# Nanobody variants against a Pseudoalteromonas LprI-domain protein

The target was the lysozyme inhibitor LprI N-terminal domain-containing protein from Pseudoalteromonas.

Target sequence: MKKVDNQRAQTLAEEALKLMQEAKVLQQQAQCQAARILGYQQQSDGLAFKYLAATAEHGEHSQQACDAKQAWLHSRKSVQARYPKFHGK

Starting nanobody, numbered sequentially along the chain: EVQLVESGGGLVQPGGSLRLSCAASGFTFLIYDMSWVRQAPGKGLEWIGRITLRGSTKYNPSLQSLVTISRDNSKNTLYLQMNSLRAEDTATYYCARADPYDDEMDYWGQGTTVTVSS

This is the structural model for those sequences.
């Protein structure tokens, strides 16, 4: 009787802990994704506009457009490295 | 918050045409590449194509005669025009925001369902 009650209580506690851990993972994923969006807005999206401006002024195959594109893509990779995706599967 | 909302799905007859829309908010749409993906019932995801921030398109070769992707940056809206629809085109259609380097998709809409049936 006491042994059965303890085992049921332990099973419920293990299930609750599992749900809490799953919720923590989802929260961490959401926080990282939000930080990544802000990182793009603060550090990268302005460089996309410079790339578009360079293509309009000098042509898409110009050295100026190529350099601006490289700077833009590098900044995106820098943000992604700072705020990587979680692999919870 | 990034949001993508697809619309325009529904029932259409074989041989018919349909234009799907994807309304974007929460990010600077005009500087992002965008993609369309579909999933037929009980099947995996199938990439349809993408359009770059400059308007250049690339399509899944098996679908390229069926579809046209366009964008209207002034309305923050992505479009998928589908023609000559067949029963196998029955699917849920999703728009997604694509990475400009490798086309990896980071945000997806909830999808709009297209049913091609008599």
């Amino acid at each position: 009787m006491k042994k059965v009650d303890n085992q049921r209580a332990q099973t419920l506690a293990e299930e609750a802990l599992k749900l809490m851990q799953e919720a923590k993972v989802l929260q961490q994923q959401a926080q990282c994704q939000a930080a990544r969006i802000l990182g793009y807005q603060q550090q990268s999206d302005g460089l996309a506009f410079k790339y578009l401006a360079a293509t309009a002024e000098h042509g898409e195959h110009s050295q100026q457009a190529c350099d601006a594109k490289q700077a833009w893509l590098h900044s995106r990779k820098s943000v992604q490295a700072r705020y990587p995706k979680f692999h919870g599967k | 918050e990034v949001q993508l909302v697809e619309s325009g799905g529904g029932l259409v007859q074989p041989g018919g045409s349909l234009r799907l829309s994807c309304a974007a908010s929460g990010f600077t749409f005009l500087i992002y590449d965008m993609s369309w993906v579909r999933q037929a019932p009980g099947k995996g995801l199938e990439w349809i194509g993408r359009i770059t921030l400059r308007g250049s398109t690339k399509y899944n070769p098996s679908l390229q005669s069926l579809v046209t992707i366009s964008r209207d940056n002034s309305k923050n809206t992505l479009y998928l025009q589908m023609n000559s629809l067949r029963a196998e085109d029955t699917a849920t259609y999703y728009c997604a925001r694509a990475d400009p380097y490798d086309d990896e998709m980071d945000y997806w809409g909830q999808g709009t369902t297209v049913t091609v049936s008599s």

All structures and outcomes described here were computed predictions, and none was measured.

## Asp99→Phe

Asp99, in the binder's CDR3, formed a salt bridge with target Arg76 and a hydrogen bond with target Gln80. Changing it to phenylalanine made predicted binding weaker. The mutant could not be placed reliably on the target, probably because an uncharged ring can replace neither polar interaction.

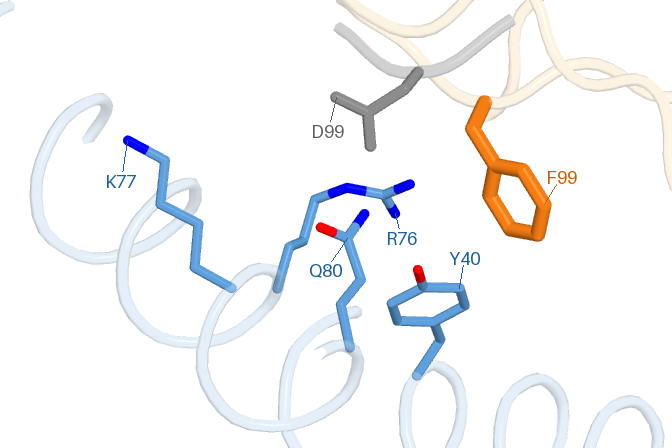
Asp99→Phe near target Arg76 and Gln80, with the old side chain gray, the new one orange and target residues blue. Throughout, dashed lines are the polar contacts of just the one model drawn; only those that persist from model to model count as bonds in the text.

## Glu104→Tyr

Glu104, also in CDR3, paired with target Lys85. After the change to tyrosine, the binder was predicted to hold on more loosely than the starting design. No dependable complex emerged, and losing a negative charge opposite the lysine was a plausible cause.

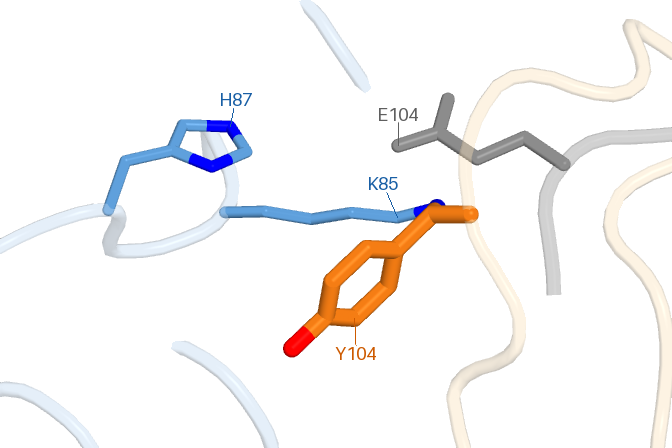
Glu104→Tyr beside target Lys85 and His87.

## Arg54→Leu

Arg54 in CDR2 lay against target Tyr51 and Glu60, forming a salt bridge with the latter. With leucine there, the predicted hold was tighter, and this mutant became the best design so far.

Leu54 touched target Tyr51, Thr55 and Glu60. Binder Leu53 also reached Tyr51, while binder Asp106 lost a backbone hydrogen bond to target Gln33. Nonpolar packing apparently suited this patch better than the charge pair had.

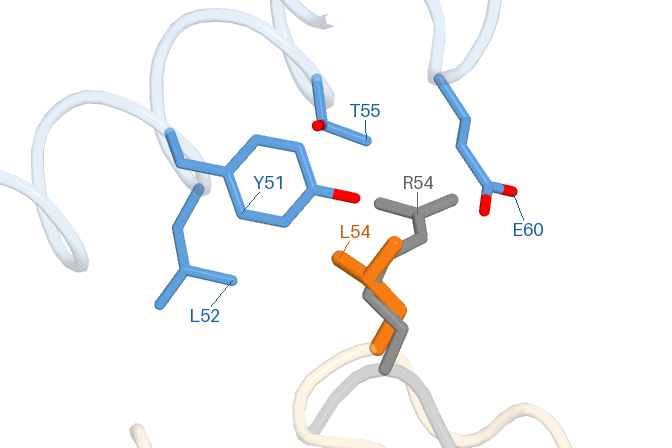
Arg54→Leu among target Tyr51, Thr55 and Glu60.

## Leu53→Phe

Leu53 in CDR2 nestled against target Tyr51, Leu52 and Trp72. Here phenylalanine lowered predicted binding sharply. The mutant's position on the target was uncertain, but the rigid ring may have been the wrong shape for this hydrophobic patch.

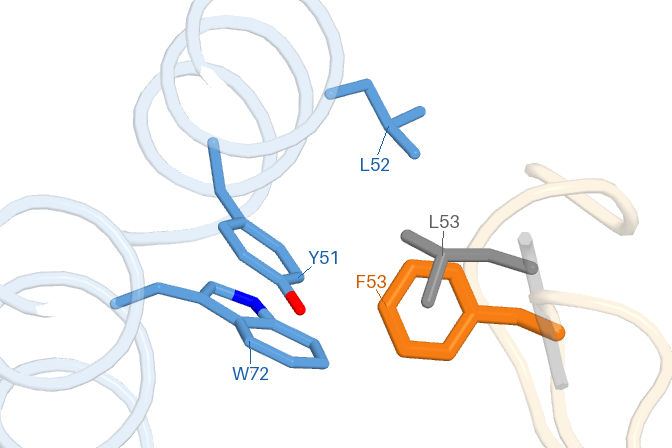
Leu53→Phe with target Tyr51, Leu52 and Trp72.

## Leu30→Thr

Leu30 in CDR1 rested on target Phe49. Threonine made predicted binding about the same, and the change was not kept.

Thr30 only grazed target Phe49 and Leu52. Binder Asp99 and Asp102 gained salt bridges to target Lys85, and binder Pro100 lost touch with target Leu73. These gains and losses may have balanced out.

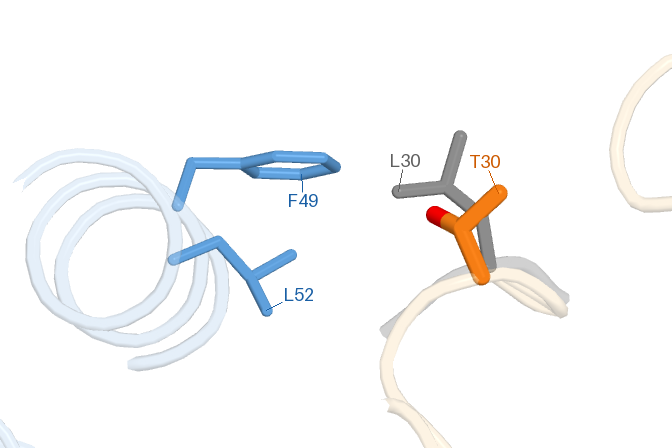
Leu30→Thr beside target Phe49 and Leu52.

## Leu54→Gly/Pro100→Phe

Binder Leu54 touched target Tyr51, Thr55 and Glu60, while Pro100 in CDR3 sat against target Trp72, Leu73 and Arg76. After the changes to glycine and phenylalanine, the binder was expected to hold on far more loosely than the best design so far.

The complex could not be modelled with confidence. Glycine removed a packing side chain and phenylalanine put bulk in place of a compact ring, so either could have been responsible.

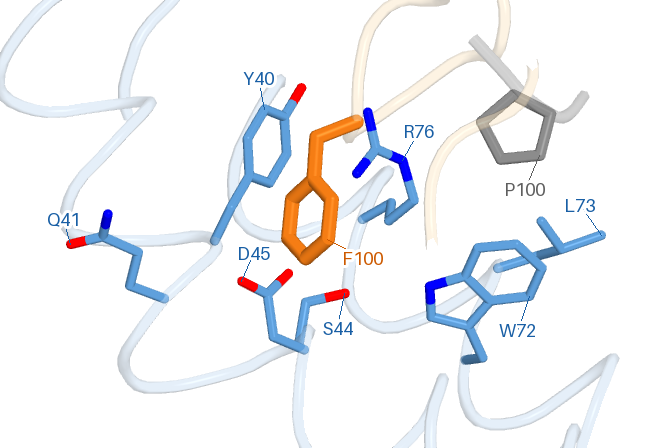
Pro100→Phe, with the mutant laid onto the earlier design's pose, near target Tyr40, Trp72, Leu73 and Arg76.

## Ala98→Val

Ala98 in CDR3 had no lasting contact with the target. With valine in its place, the predicted hold was far tighter, and the change was carried forward.

Val98 made no consistent contact either. Binder Asp99 and Asp102 gained salt bridges to target Lys85, while binder Leu54, Pro100 and Tyr107 lost contact with target Tyr51, Leu73 and Ile37, respectively. The same bridges had appeared with Leu30→Thr without benefit, so contacts alone did not explain the gain. The branched side chain may have steadied the loop.

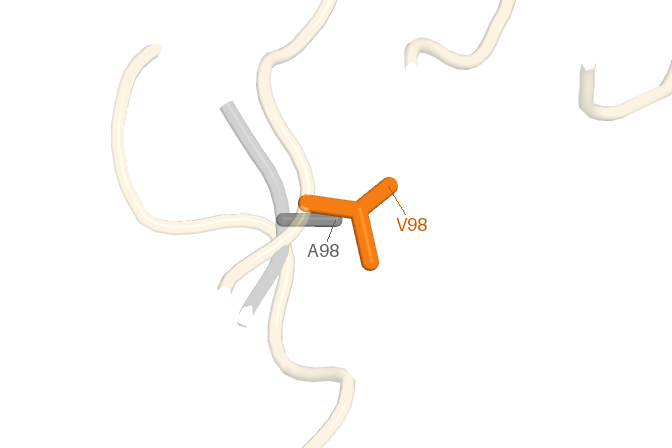
Ala98→Val, with no target residue close enough to be drawn.

## Pro100→Ser

Binder Pro100 now lay against target Trp72 and Arg76. Here serine lowered predicted binding. Ser100 kept only the Trp72 contact, suggesting that the proline ring supplied useful packing and perhaps stiffened the loop.

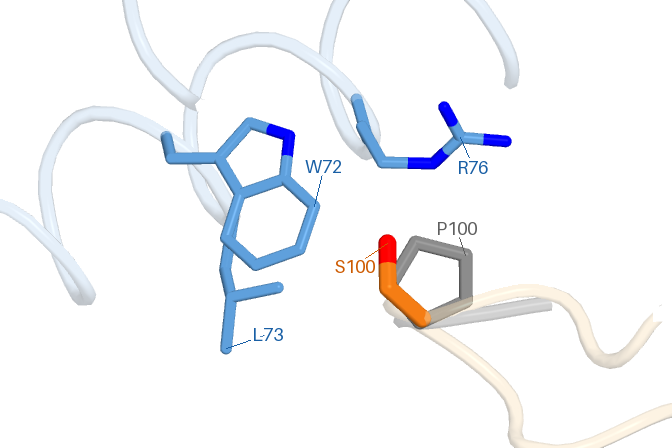
Pro100→Ser with target Trp72, Leu73 and Arg76.

## Ile31→Phe

Ile31 in CDR1 fitted against target Asp45, Ala48 and Phe49. Phenylalanine made predicted binding much weaker. No trustworthy binding arrangement was found, possibly because the space against this helix was too shallow for an aromatic ring.

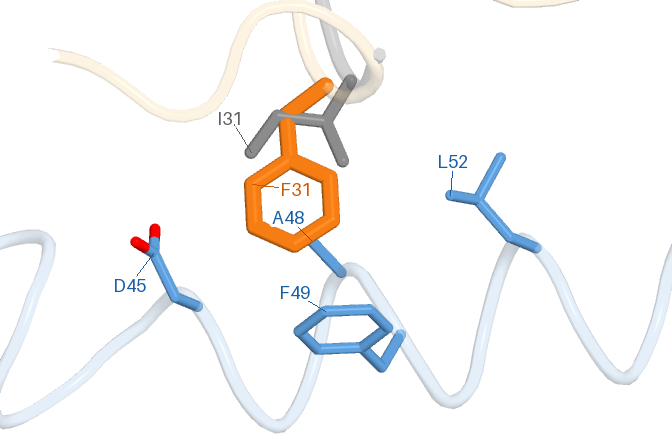
Ile31→Phe near target Asp45, Ala48 and Phe49.

## Asp99→Thr

Binder Asp99 by now formed salt bridges with target Arg76 and Lys85, plus its hydrogen bond to Gln80. After the change to threonine, the modelled hold was far looser than that of the best design so far.

The mutant had no well-defined placement. Since a small polar residue and a large aromatic one had both fared worse, the negative charge was probably what mattered.

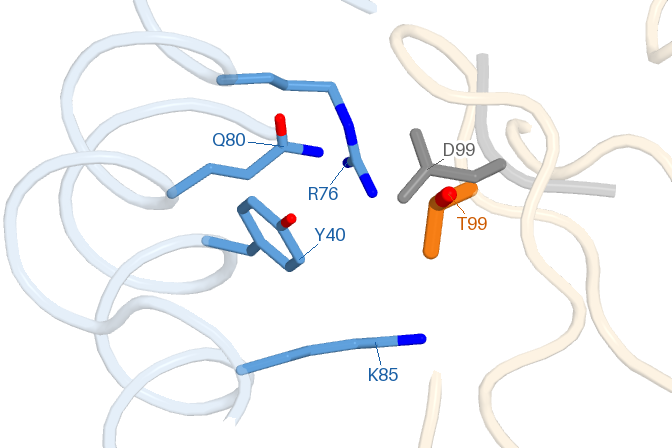
Asp99→Thr among target Arg76, Gln80 and Lys85.

## Tyr32→Val

Tyr32 in CDR1 leaned on target Arg76 and hydrogen-bonded to it. The predicted effect of valine was a much looser hold.

Val32 made no persistent target contact, presumably being too short, and had no hydroxyl to offer. Binder Arg97 also ceased to sit near the like-charged Arg76, but any relief was evidently too small to compensate.

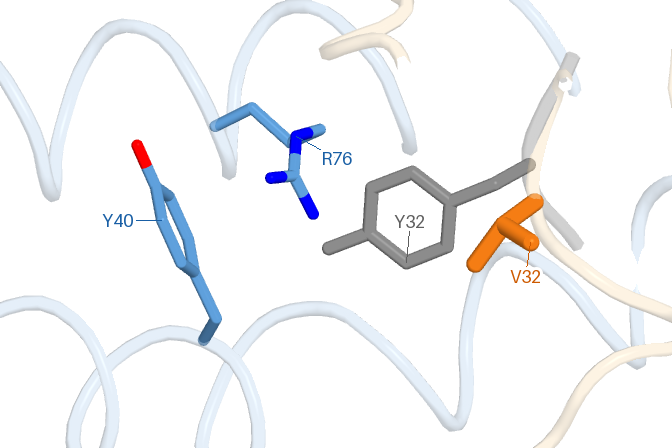
Tyr32→Val beside target Tyr40 and Arg76.

## Tyr101→Arg/Tyr107→Lys

In CDR3, Tyr101 touched target Lys77 and Tyr107 hydrogen-bonded to target Gln33. Here arginine and lysine together lowered predicted binding greatly.

The modelled complex was too uncertain to assign contacts. Added positive charge may have been repelled by a target surface bearing Arg76, Lys77 and Lys85, though neither change was tested alone.

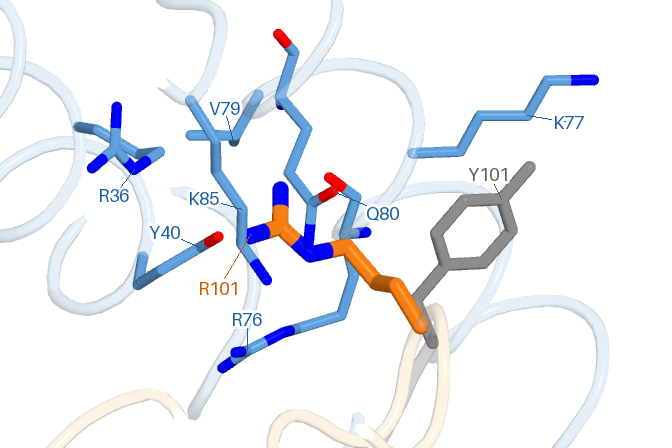
Tyr101→Arg, with the mutant laid onto the earlier design's pose, near target Arg76, Lys77, Gln80 and Lys85.

## Ile31→Tyr/Leu54→Val

Binder Ile31 contacted target Asp45, Ala48 and Phe49, and binder Leu54 contacted target Thr55 and Glu60. Changing them to tyrosine and valine made predicted binding far weaker.

The mutant found no reliable seat on the target. The earlier Ile31→Phe result cast suspicion on the ring at position 31, but the shorter Val54 could also have contributed.

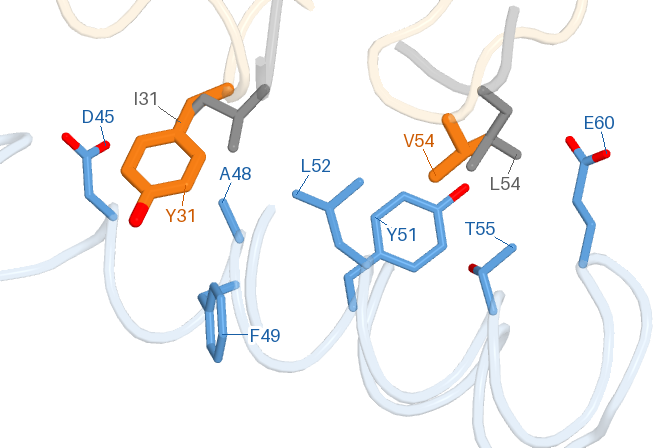
Ile31→Tyr/Leu54→Val with target Asp45, Ala48, Phe49, Thr55 and Glu60.

## Thr28→Ala/Tyr101→Ile

Thr28 in CDR1 hydrogen-bonded to target Asp45 and touched target Phe49, while binder Tyr101 reached only target Lys77. After the changes to alanine and isoleucine, the binder was predicted to hold on more tightly than the best design so far, and both were kept.

Ala28 retained the Phe49 contact without the hydrogen bond, and Ile101 settled against target Leu73, Arg76, Lys77 and Gln80. Binder Val2, Leu30 and Pro100 gained contacts with target Ile37, Leu52 and Leu73, respectively. Broader packing was a plausible reason, but the shares of the two changes could not be separated.

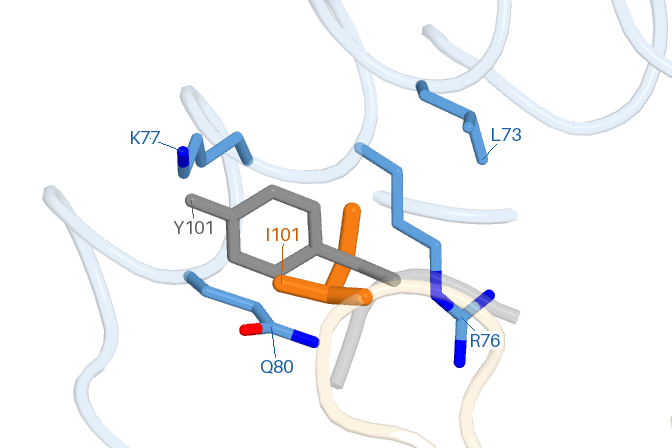
Tyr101→Ile with target Leu73, Arg76, Lys77 and Gln80.

## Asp102→Glu

Asp102 in CDR3 formed a salt bridge with target Lys85. With glutamate there, the predicted hold was looser.

Glu102 merely brushed target Gln80, and neither it nor binder Asp99 paired with Lys85 any longer. The charge was unchanged, so the extra length probably upset the geometry around the lysine.

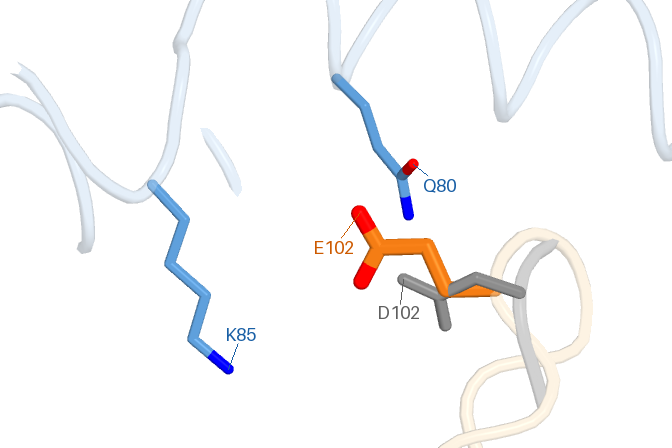
Asp102→Glu beside target Gln80 and Lys85.

## Ile101→Phe

Binder Ile101 lay along target Leu73, Arg76, Lys77 and Gln80. Here phenylalanine lowered predicted binding steeply.

Like the earlier tyrosine, Phe101 touched only Lys77. The recently gained contacts of binder Val2, Leu30 and Pro100 disappeared, although binder Glu104 gained a hydrogen bond to target His87. A branched aliphatic side chain seemed to fit this helical surface better than a flat ring.

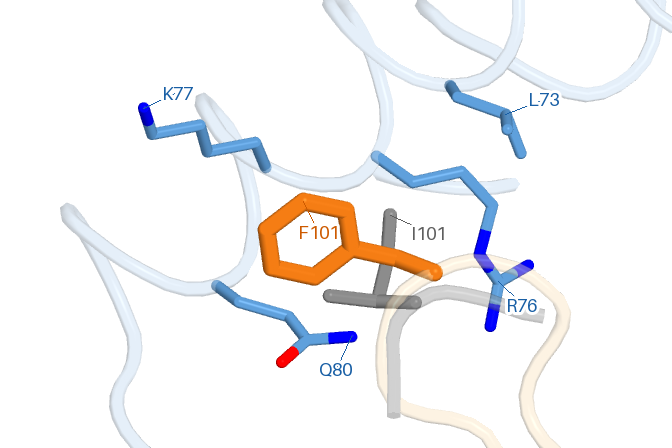
Ile101→Phe with target Leu73, Arg76, Lys77 and Gln80.

## Leu30→Ile/Leu53→Phe

Binder Leu30 touched target Phe49 and Leu52, and binder Leu53 touched target Tyr51, Leu52 and Trp72. Changing them to isoleucine and phenylalanine made predicted binding much weaker.

Ile30 lost the Leu52 contact and Phe53 lost the Trp72 contact, while binder Gly26 gained a backbone hydrogen bond to target Gln41. Leu53→Phe had been very costly alone, making it the likelier cause.

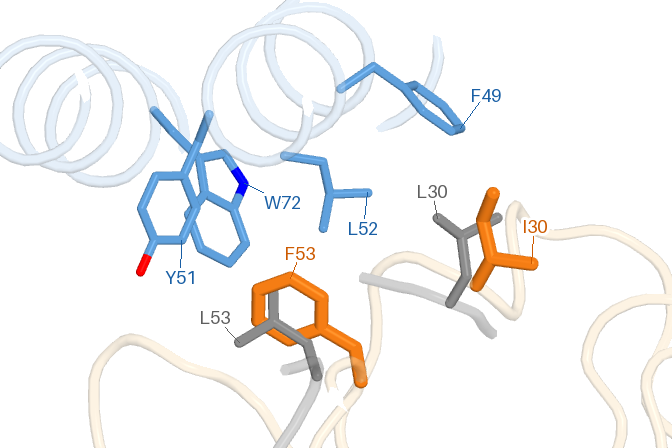
Leu30→Ile/Leu53→Phe among target Phe49, Tyr51, Leu52 and Trp72.

## Thr28→Ala/Arg54→Leu/Ala98→Val/Tyr101→Ile

The best design overall carried these four changes. Its interface was modelled with confidence, and its predicted binding was far stronger than that of the start.

Final sequence: EVQLVESGGGLVQPGGSLRLSCAASGFAFLIYDMSWVRQAPGKGLEWIGRITLLGSTKYNPSLQSLVTISRDNSKNTLYLQMNSLRAEDTATYYCARVDPIDDEMDYWGQGTTVTVSS

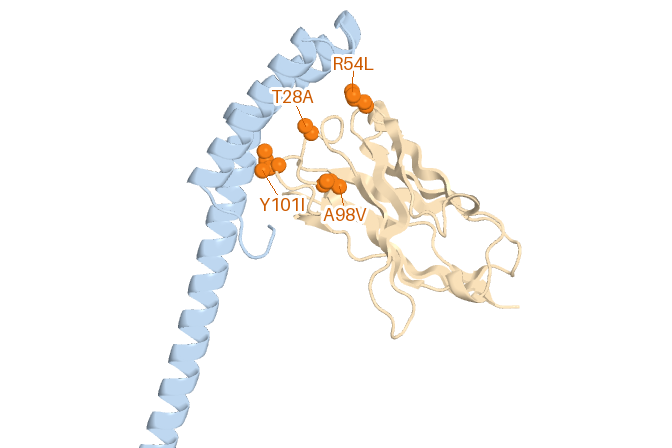
The whole final complex, with the target pale blue, the binder pale orange and side chains that differ from the start as orange spheres.

## What this target wanted from a binder

The predictions favored short acidic side chains facing the target's basic residues, with binder Asp99 meeting Arg76 and Lys85 and binder Asp102 sharing Lys85. Binder Tyr32 supplied both packing and a hydrogen bond at Arg76. Glutamate was preferred to tyrosine at binder position 104, although it made no steady contact in the final complex.

Elsewhere they favored nonpolar, non-aromatic side chains on the binder: Ile31 against target Ala48 and Phe49, Leu53 against target Tyr51, Leu52 and Trp72, and Leu54 by target Thr55. In CDR3, Pro100 and Ile101 covered the target helix from Trp72 to Gln80, and valine was strongly preferred to alanine at position 98 despite lacking direct contact. Binder position 30 tolerated threonine.

The predictions argued against aromatic rings at binder positions 31, 53, 99 and 101, and against removing the charge of Asp99, lengthening Asp102, shortening Tyr32 or replacing Pro100 with serine. Extra positive charge in CDR3 also looked unfavorable, though that rested on one double mutant.